Mutating a nanobody against lysozyme

The target is a lysozyme, an enzyme that cleaves bacterial cell walls, and the sequence used may cover just one domain. The site is largely helical, with flanking loops and a stretch near the C-terminus.

Target sequence: MADAGMDVLRLAGEVLRDTDDAAAAAHRFEALASWVFNLGATNLSSSTMLKRIKEKRWEDAAREMLRWDKATVDGVKKTLPGLTKRRQSEAHYFLTGEVVIF

Starting nanobody: EVQLVESGGGLVQAGGSLRLSCAASGSISGLIAMGWYRQAPGKQRVVVASITRGGLTIYSNSVKGRFTISRDNAKNTVYLQMNSLKPEDTAVYYCWLKLERKRAYWGQGTQVTVSS

This is the structural model for those sequences.
């Protein structure tokens, strides 16, 4: 799991550390590490989500996180309820630092 | 400190509607999000809906399309419009608020009971 966290630091570490709110830096990092663990660093590196993170547009970044709730099932890309719930929890934690069940 | 005052709960027939309100008193400088959780008897407390300062909404899949969260910025109030109510919506509904660098604040809860 250190690999997902190291990928987040490589891609977004400078902007995440550039704040006087250490608690926010921590939960943004942790939410992104959970997201990258599930979806991979390549998806983060090419994403609109990363662009919003680098602009410190946190609500817009969370909106982009929520969009990543699909998988290919039998050759068809579908929204999966389990991925939706995971993205919702990750986005909420990213913004608030509160762990919740949706 | 912030205090949250909920209203609008009650008994309603299946298919009916209710509107919950939650007013925040005190300073909400640094608001990140407000929202609603619910807890049915014997179940974990779960998120129903949340809304950020900037208007981003997140809904539980079980209520999406039936419930609408909104904020009145002038009154520091969050609303939950609950339409097409079902018996499984029966729960205590809690208002919730998160500020920057502060703990989350919780209301005392309001009972919603949906009879068949």
């Amino acid at each position: 799991m250190a690999d997902a966290g190291m990928d987040v630091l490589r891609l977004a570490g400078e902007v995440l550390r550039d704040t006087d709110d250490a608690a926010a830096a921590a939960h943004r990092f942790e939410a992104l590490a959970s997201w990258v663990f599930n979806l991979g660093a390549t998806n983060l590196s090419s994403s609109t989500m990363l662009k919003r993170i680098k602009e410190k547009r946190w609500e817009d970044a969370a909106r982009e996180m929520l969009r990543w709730d699909k998988a290919t099932v039998d050759g068809v890309k579908k929204t999966l309820p389990g991925l939706t719930k995971r993205r919702q929890s990750e986005a909420h934690y990213f913004l608030t630092g509160e762990v919740v069940i949706f | 400190e912030v205090q949250l005052v909920e209203s609008g709960g009650g008994l309603v027939q299946a298919g009916g509607s209710l509107r919950l309100s939650c007013a925040a008193s005190g300073s909400i400088s640094g608001l990140i999000a407000m929202g609603w959780y619910r807890q049915a008897p014997g179940k974990q407390r779960v998120v129903v809906a949340s809304i950020t300062r900037g208007g981003l909404t997140i809904y539980s899949n079980s209520v999406k399309g039936r419930f609408t969260i909104s904020r009145d910025n002038a009154k520091n109030t969050v609303y939950l419009q609950m339409n097409s109510l079902k018996p499984e919506d029966t729960a205590v509904y809690y208002c919730w608020l998160k500020l920057e660098r502060k703990r989350a604040y919780w209301g005392q809860g309001t009972q919603v009971t949906v009879s068949s």

Numbering runs sequentially along each chain, with no antibody scheme. Every structure and outcome here is computed rather than measured, so each verdict on binding is a prediction from a modelled interface.

The nanobody's CDR2 loop lies along the target's helices, its framework meets the C-terminal stretch, and CDR3 reaches the target's His92, Thr96, Glu98, Asp20 and Asp21. Each trial mutates the current lead, initially the starting nanobody, and is compared with it.

1. Arginine 53 to tyrosine in CDR2 is paired with lysine 98 to glutamate in CDR3. The arginine only grazes the target's Glu59, while the lysine rests against its Thr96. The variant's predicted engagement with the target fades sharply. No reliable bound arrangement emerges. Removing positive charge beside an acidic surface may be responsible, but the mutations cannot be separated.

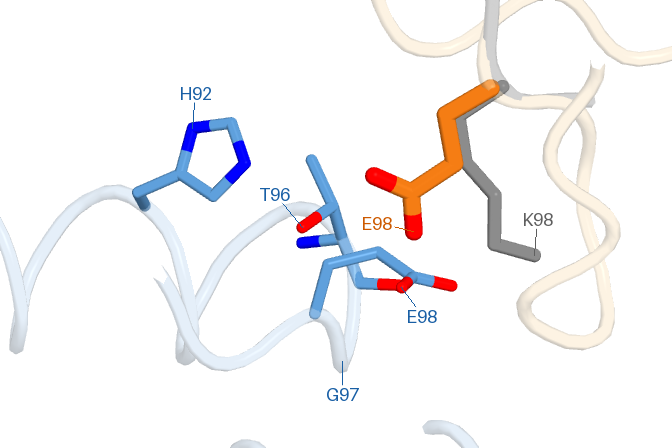
Lysine 98 to glutamate, overlaid on the earlier design's pose near target His92, Thr96, Gly97 and Glu98, with the old side chain gray, the new one orange and target residues blue. These views use one predicted model apiece and draw its polar contacts as dashes; a bond that most other predictions lack is treated as absent in the text.

2. Threonine 52 to valine alters a CDR2 residue that touches and hydrogen-bonds to the target's Glu59. The predicted consequence for complex formation is a loss. Valine meets the target's Leu95 instead, and the binder's Gly54 also loses its bond to Glu59. Valine resembles threonine but lacks the hydroxyl, and a new salt bridge from the binder's Arg53 to Glu59 apparently does not compensate.

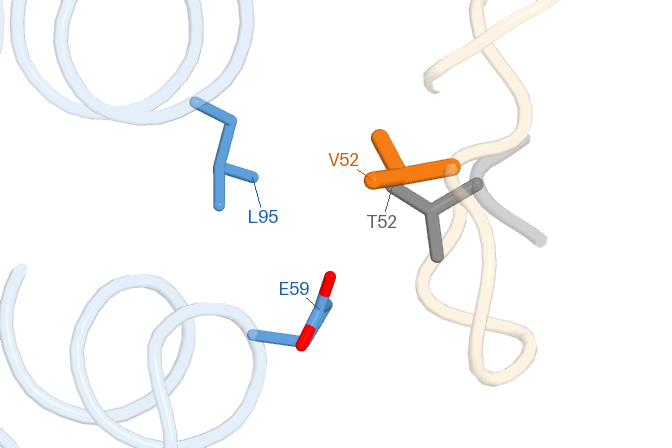
Threonine 52 to valine, with target Glu59 and Leu95.

3. Lysine 98 to valine replaces the CDR3 side chain lying against the target's Thr96. This makes for a far worse binder in the prediction. The model finds no convincing placement, suggesting that a short, branched, neutral residue cannot supply the lysine's reach or charge.

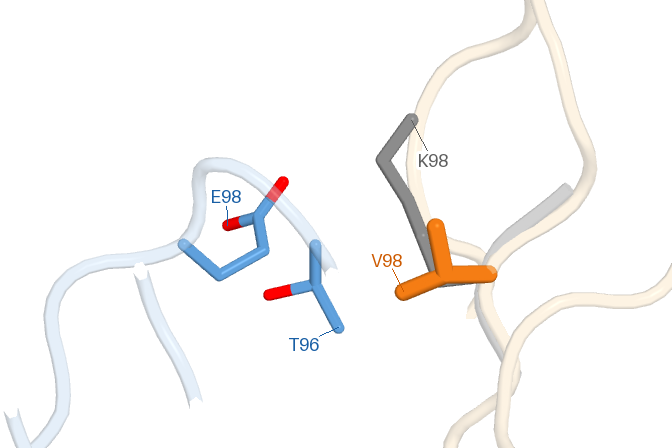
Lysine 98 to valine, overlaid on the earlier design's pose near target Thr96 and Glu98.

4. Arginine 101 to asparagine changes a CDR3 residue that forms a salt bridge with the target's Asp20 and touches Asp21. Under this mutation, predicted affinity moves downward. Asparagine still touches Asp21 but makes no salt bridge, so this acidic loop probably needs a positive partner.

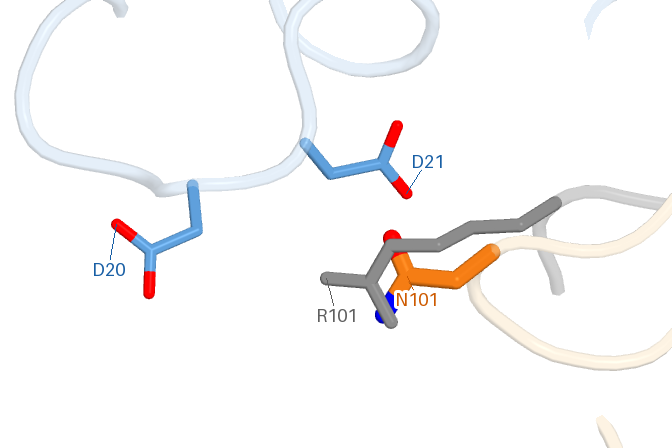
Arginine 101 to asparagine, with target Asp20 and Asp21.

5. Serine 50 to leucine in CDR2 accompanies arginine 101 to phenylalanine. The serine brushes the target's His92, and the arginine pairs with its Asp20. Modelled engagement weakens greatly. Leucine settles against His92 and phenylalanine against the target's Asp21, but the salt bridge is gone. That loss likely contributes, although the leucine may add a cost of its own.

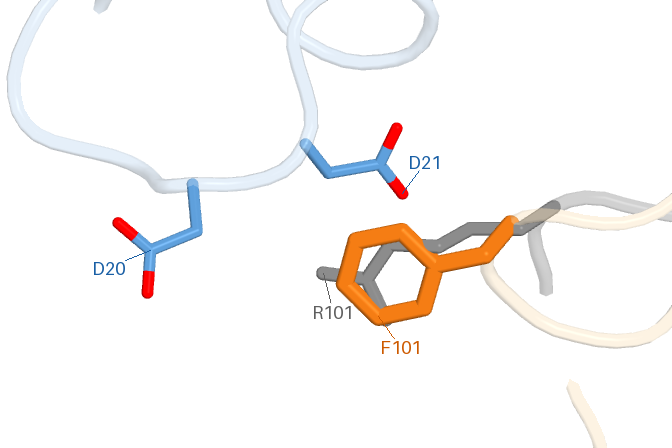
Arginine 101 to phenylalanine, with target Asp20 and Asp21.

6. Isoleucine 32 to valine shortens a CDR1 residue that skims the target's Glu59, Leu95 and Thr96. The computed effect on complex formation is essentially nil. Valine makes the same faint contacts, so the missing carbon presumably contributed little. The lead keeps isoleucine.

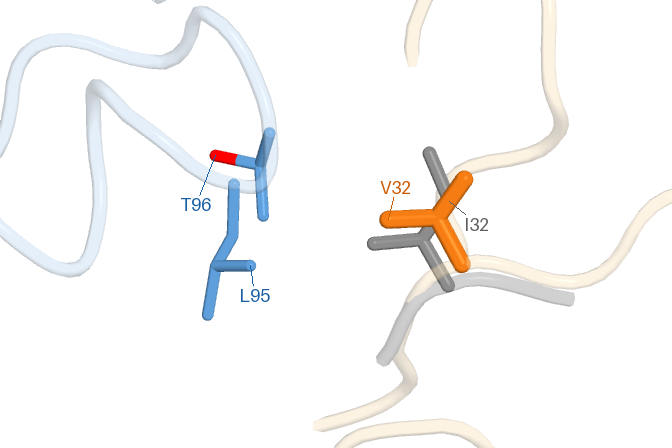
Isoleucine 32 to valine, with target Leu95 and Thr96.

7. Tyrosine 59 to valine in CDR2 comes with alanine 104 to proline in CDR3. The tyrosine's backbone hydrogen-bonds to the target's Gln88, and the alanine hardly reaches its Glu98. Together they make for a better predicted binder, and both enter the current lead. Valine keeps the backbone bond, while proline lies against Glu98 and may stiffen the loop. Neither can be credited alone.

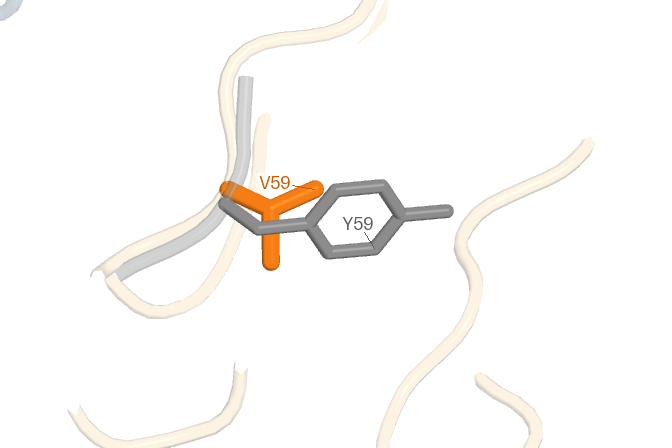
Tyrosine 59 to valine, with no target residue near enough to draw.

8. Glutamate 100 to glycine and proline 104 to asparagine both alter CDR3. The glutamate has no lasting target contact, and the proline touches the target's Glu98. Predicted affinity falls steeply. Asparagine hydrogen-bonds to Glu98 and the binder's Lys98 gains a salt bridge there, but its Val46 and Val47 lose their links to the target's Ile101. Adding glycine while removing proline may loosen the loop and disturb the wider fit.

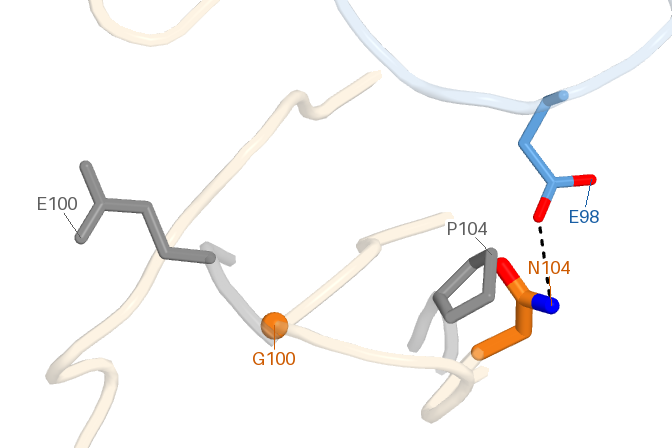
Proline 104 to asparagine and glutamate 100 to glycine, with target Glu98.

9. Leucine 56 to tyrosine enlarges a CDR2 residue nestled against the target's Ala62 and Arg63. Engagement is predicted to fade markedly. Tyrosine touches the target's Glu59 and Arg63 and hydrogen-bonds to Asp60, but leaves Ala62, while the binder's Ile58 parts from the target's Leu66. The ring seems too bulky for the leucine's place.

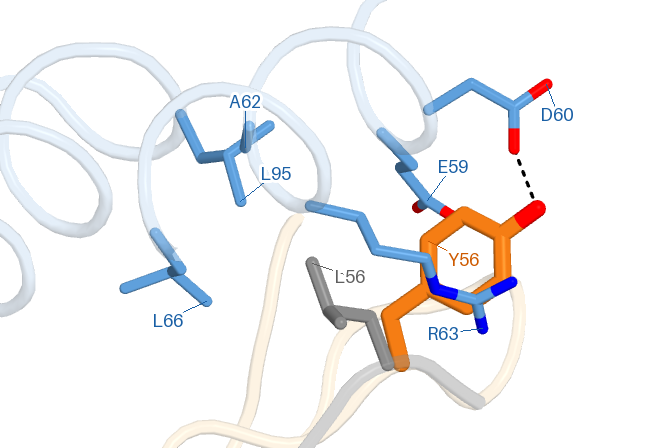
Leucine 56 to tyrosine, with target Glu59, Asp60, Ala62, Arg63, Leu66 and Leu95.

10. Threonine 52 to isoleucine is combined with isoleucine 58 to leucine in CDR2. The threonine bonds to the target's Glu59, and Ile58 contacts its Leu66, Gln88 and Phe102. The model shows little difference in complex formation, and the lead stands. The new isoleucine meets the target's Leu95, leucine trades Gln88 for His92, and the binder's Arg53 pairs with Glu59. The hydroxyl is thus dispensable here, perhaps because the larger isoleucine or the accompanying leucine compensates as valine alone could not.

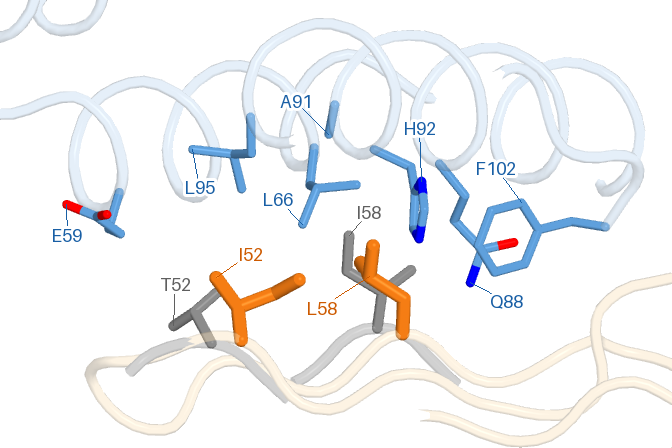
Isoleucine 58 to leucine and threonine 52 to isoleucine, with target Glu59, Leu66, Gln88, His92, Leu95 and Phe102.

11. Leucine 56 to tyrosine returns alongside valine 59 to alanine. The leucine adjoins the target's Ala62 and Arg63, and the valine's backbone bonds to its Gln88. The pair makes for a much worse modelled binder. Alanine preserves that bond, but tyrosine shifts toward the target's Glu59 and Leu95, and the binder's Ile58 again loses the target's Leu66. Given trial 9, tyrosine is the likelier cause.

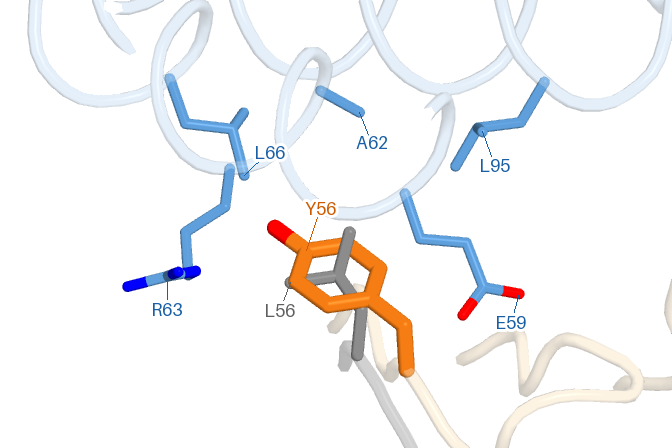
Leucine 56 to tyrosine, with target Glu59, Ala62, Arg63, Leu66 and Leu95.

12. Leucine 56 to phenylalanine places a ring without a hydroxyl beside the target's Ala62 and Arg63. Expected affinity moves downward. Phenylalanine keeps those contacts and adds the target's Glu59, Leu66 and Leu95, yet the binder's Gly54 loses its bond to Glu59 and its Ile58 leaves Leu66. The ring appears to gain contact at its neighbours' expense.

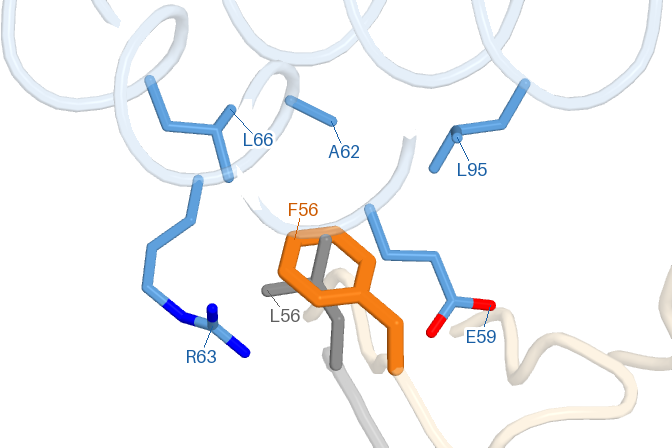
Leucine 56 to phenylalanine, with target Glu59, Ala62, Arg63, Leu66 and Leu95.

13. Glycine 55 to tyrosine joins isoleucine 58 to histidine in CDR2. The glycine grazes the target's Glu59, and the isoleucine sits against its Leu66, Gln88 and Phe102. Computed engagement declines. Histidine keeps these partners and tyrosine makes only glancing contact, but the framework's Val46 and Val47 let go of the target's Ile101. Either a polar ring in a largely hydrophobic patch or the loss of a flexible glycine could be responsible.

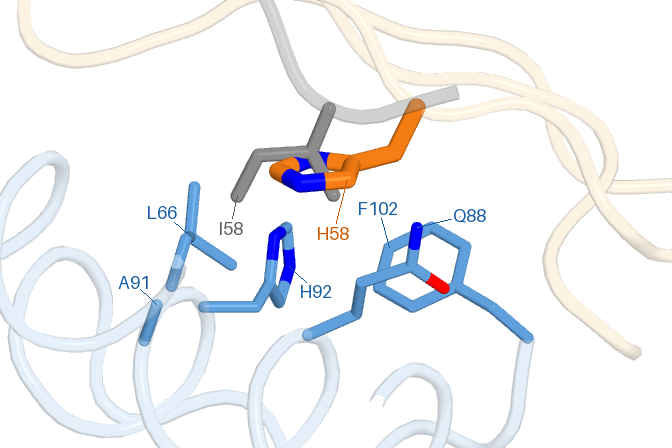
Isoleucine 58 to histidine, with target Leu66, Gln88, Ala91, His92 and Phe102.

14. Alanine 33 to methionine lengthens a CDR1 residue that scarcely reaches the target's Thr96. The predicted consequence for complex formation is a gain, and methionine joins the current lead. It lies against the target's His92, Leu95 and Thr96, and the binder's Ile32 now rests on Leu95 too. The flexible, nonpolar chain probably fills space that alanine left empty.

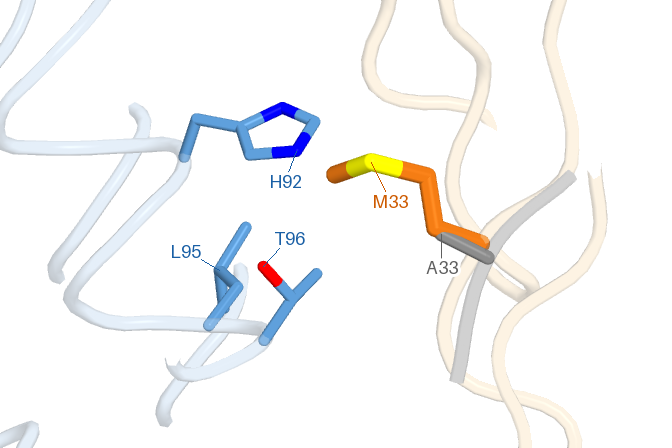
Alanine 33 to methionine, with target His92, Leu95 and Thr96.

15. Valine 59 to threonine adds a hydroxyl to the residue whose backbone bonds to the target's Gln88. The predicted binder is effectively unchanged, and valine stays. The bond persists, as expected of a contact that does not use the side chain.

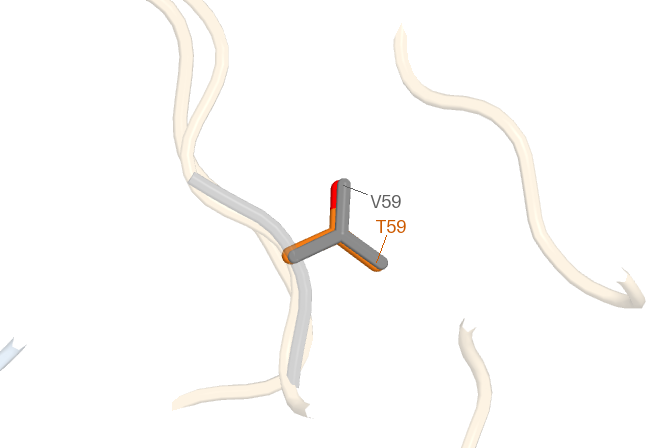
Valine 59 to threonine, with no target residue near enough to draw.

16. Valine 59 to threonine is now paired with arginine 101 to lysine. The valine's backbone bonds to the target's Gln88, and in this lead the arginine forms salt bridges with both Asp20 and Asp21 of the target. Predicted affinity hardly moves, and neither mutation is kept. Threonine holds the backbone bond, while lysine pairs with Asp20 and touches Asp21, suggesting that positive charge matters more than its exact form.

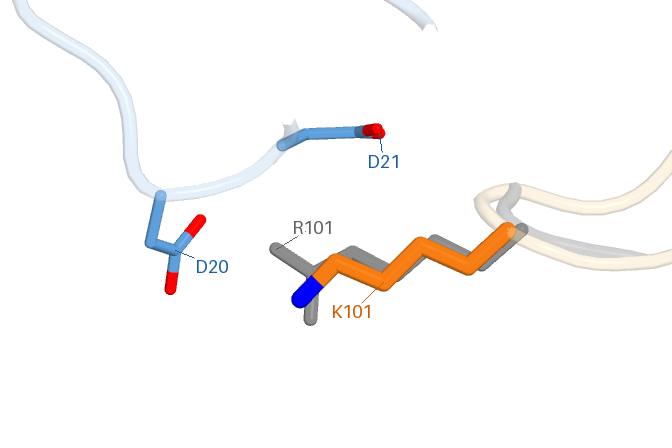
Arginine 101 to lysine, with target Asp20 and Asp21.

17. Arginine 101 to leucine puts a nonpolar side chain in place of the one paired with the target's Asp20 and Asp21. Engagement fades in the model. Leucine merely brushes Asp21 and forms no salt bridge, which again points to a need for charge.

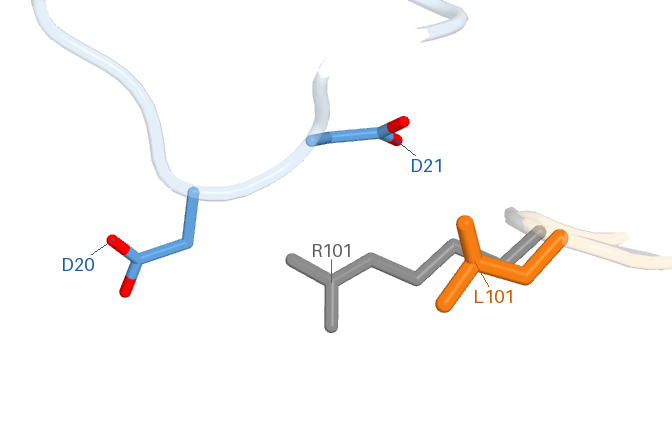
Arginine 101 to leucine, with target Asp20 and Asp21.

18. Valine 59 to glutamine accompanies proline 104 to asparagine. The valine bonds through its backbone to the target's Gln88, and the proline leans on its Glu98. The computed result for complex formation is a loss. Both contacts survive, and asparagine adds a hydrogen bond to Glu98, so the contacts do not explain the decline. Lost proline rigidity is one possibility.

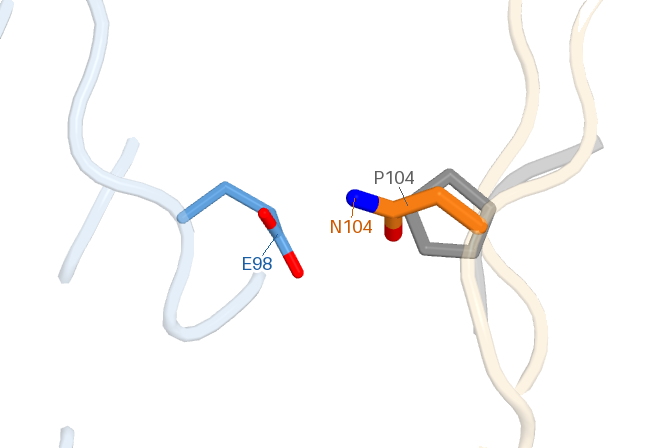
Proline 104 to asparagine, with target Glu98.

19. Isoleucine 32 to aspartate is combined with lysine 98 to arginine. The isoleucine rests on the target's Leu95, and the lysine on its Thr96. They make for a far worse predicted binder. Aspartate holds no stable contact, while arginine keeps Thr96 and bonds to its backbone. The binder's Trp96 loses the target's Thr96, and its Leu56 loses Leu66. A carboxylate beside a hydrophobic patch is a plausible cause, though the bulkier arginine may share responsibility.

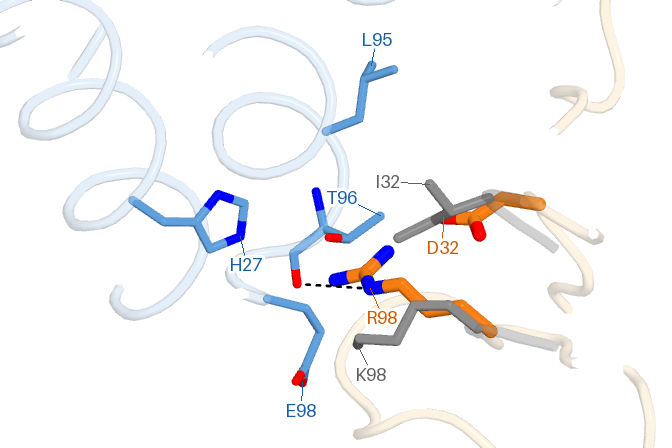
Lysine 98 to arginine and isoleucine 32 to aspartate, with target His27, Leu95, Thr96 and Glu98.

The best design is the lead from trial 14, carrying alanine 33 to methionine, tyrosine 59 to valine and alanine 104 to proline. It is predicted to bind far better than the starting nanobody, with a confidently modelled interface.

Final nanobody: EVQLVESGGGLVQAGGSLRLSCAASGSISGLIMMGWYRQAPGKQRVVVASITRGGLTIVSNSVKGRFTISRDNAKNTVYLQMNSLKPEDTAVYYCWLKLERKRPYWGQGTQVTVSS

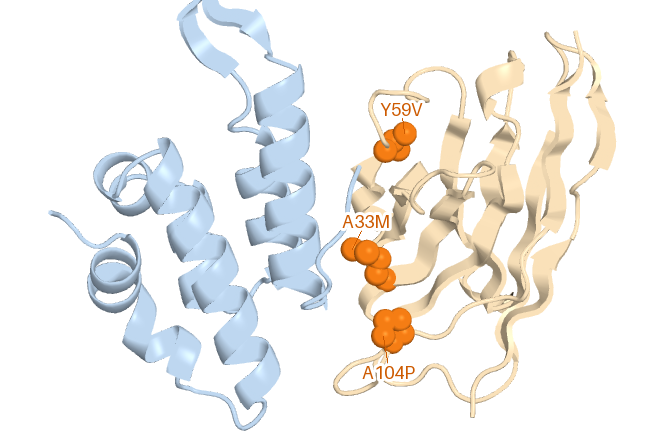
The final complex, with the target pale blue, the binder pale orange and the side chains that differ from the start as orange spheres.

The predictions favor a binder that covers the target's His92, Leu95 and Thr96 with nonpolar side chains, here Ile32, Met33 and Trp96, with Lys98 alongside. They favor arginine or lysine at binder position 101, facing the target's Asp20 and Asp21. In CDR2, medium-sized aliphatic residues at 56 and 58 suit the patch around the target's Ala62, Leu66 and Phe102, while Thr52 and the Gly54 backbone bond to its Glu59. Binder position 59 reaches the target's Gln88 through its backbone and accepts valine or threonine, and the favored designs have proline at 104 beside the target's Glu98. The framework's Tyr37, Val46 and Val47, never mutated here, hold the target's Val100, Ile101 and Phe102.

The predictions disfavor aromatic rings at binder position 56, neutral residues at 101, and valine alone at 52 or 98. Acidic residues at 32 or 98 and asparagine at 104 also fare poorly, though each is tested only with another mutation. An added hydrogen bond or a broader contact is no assurance of a predicted gain, particularly when existing contacts are displaced.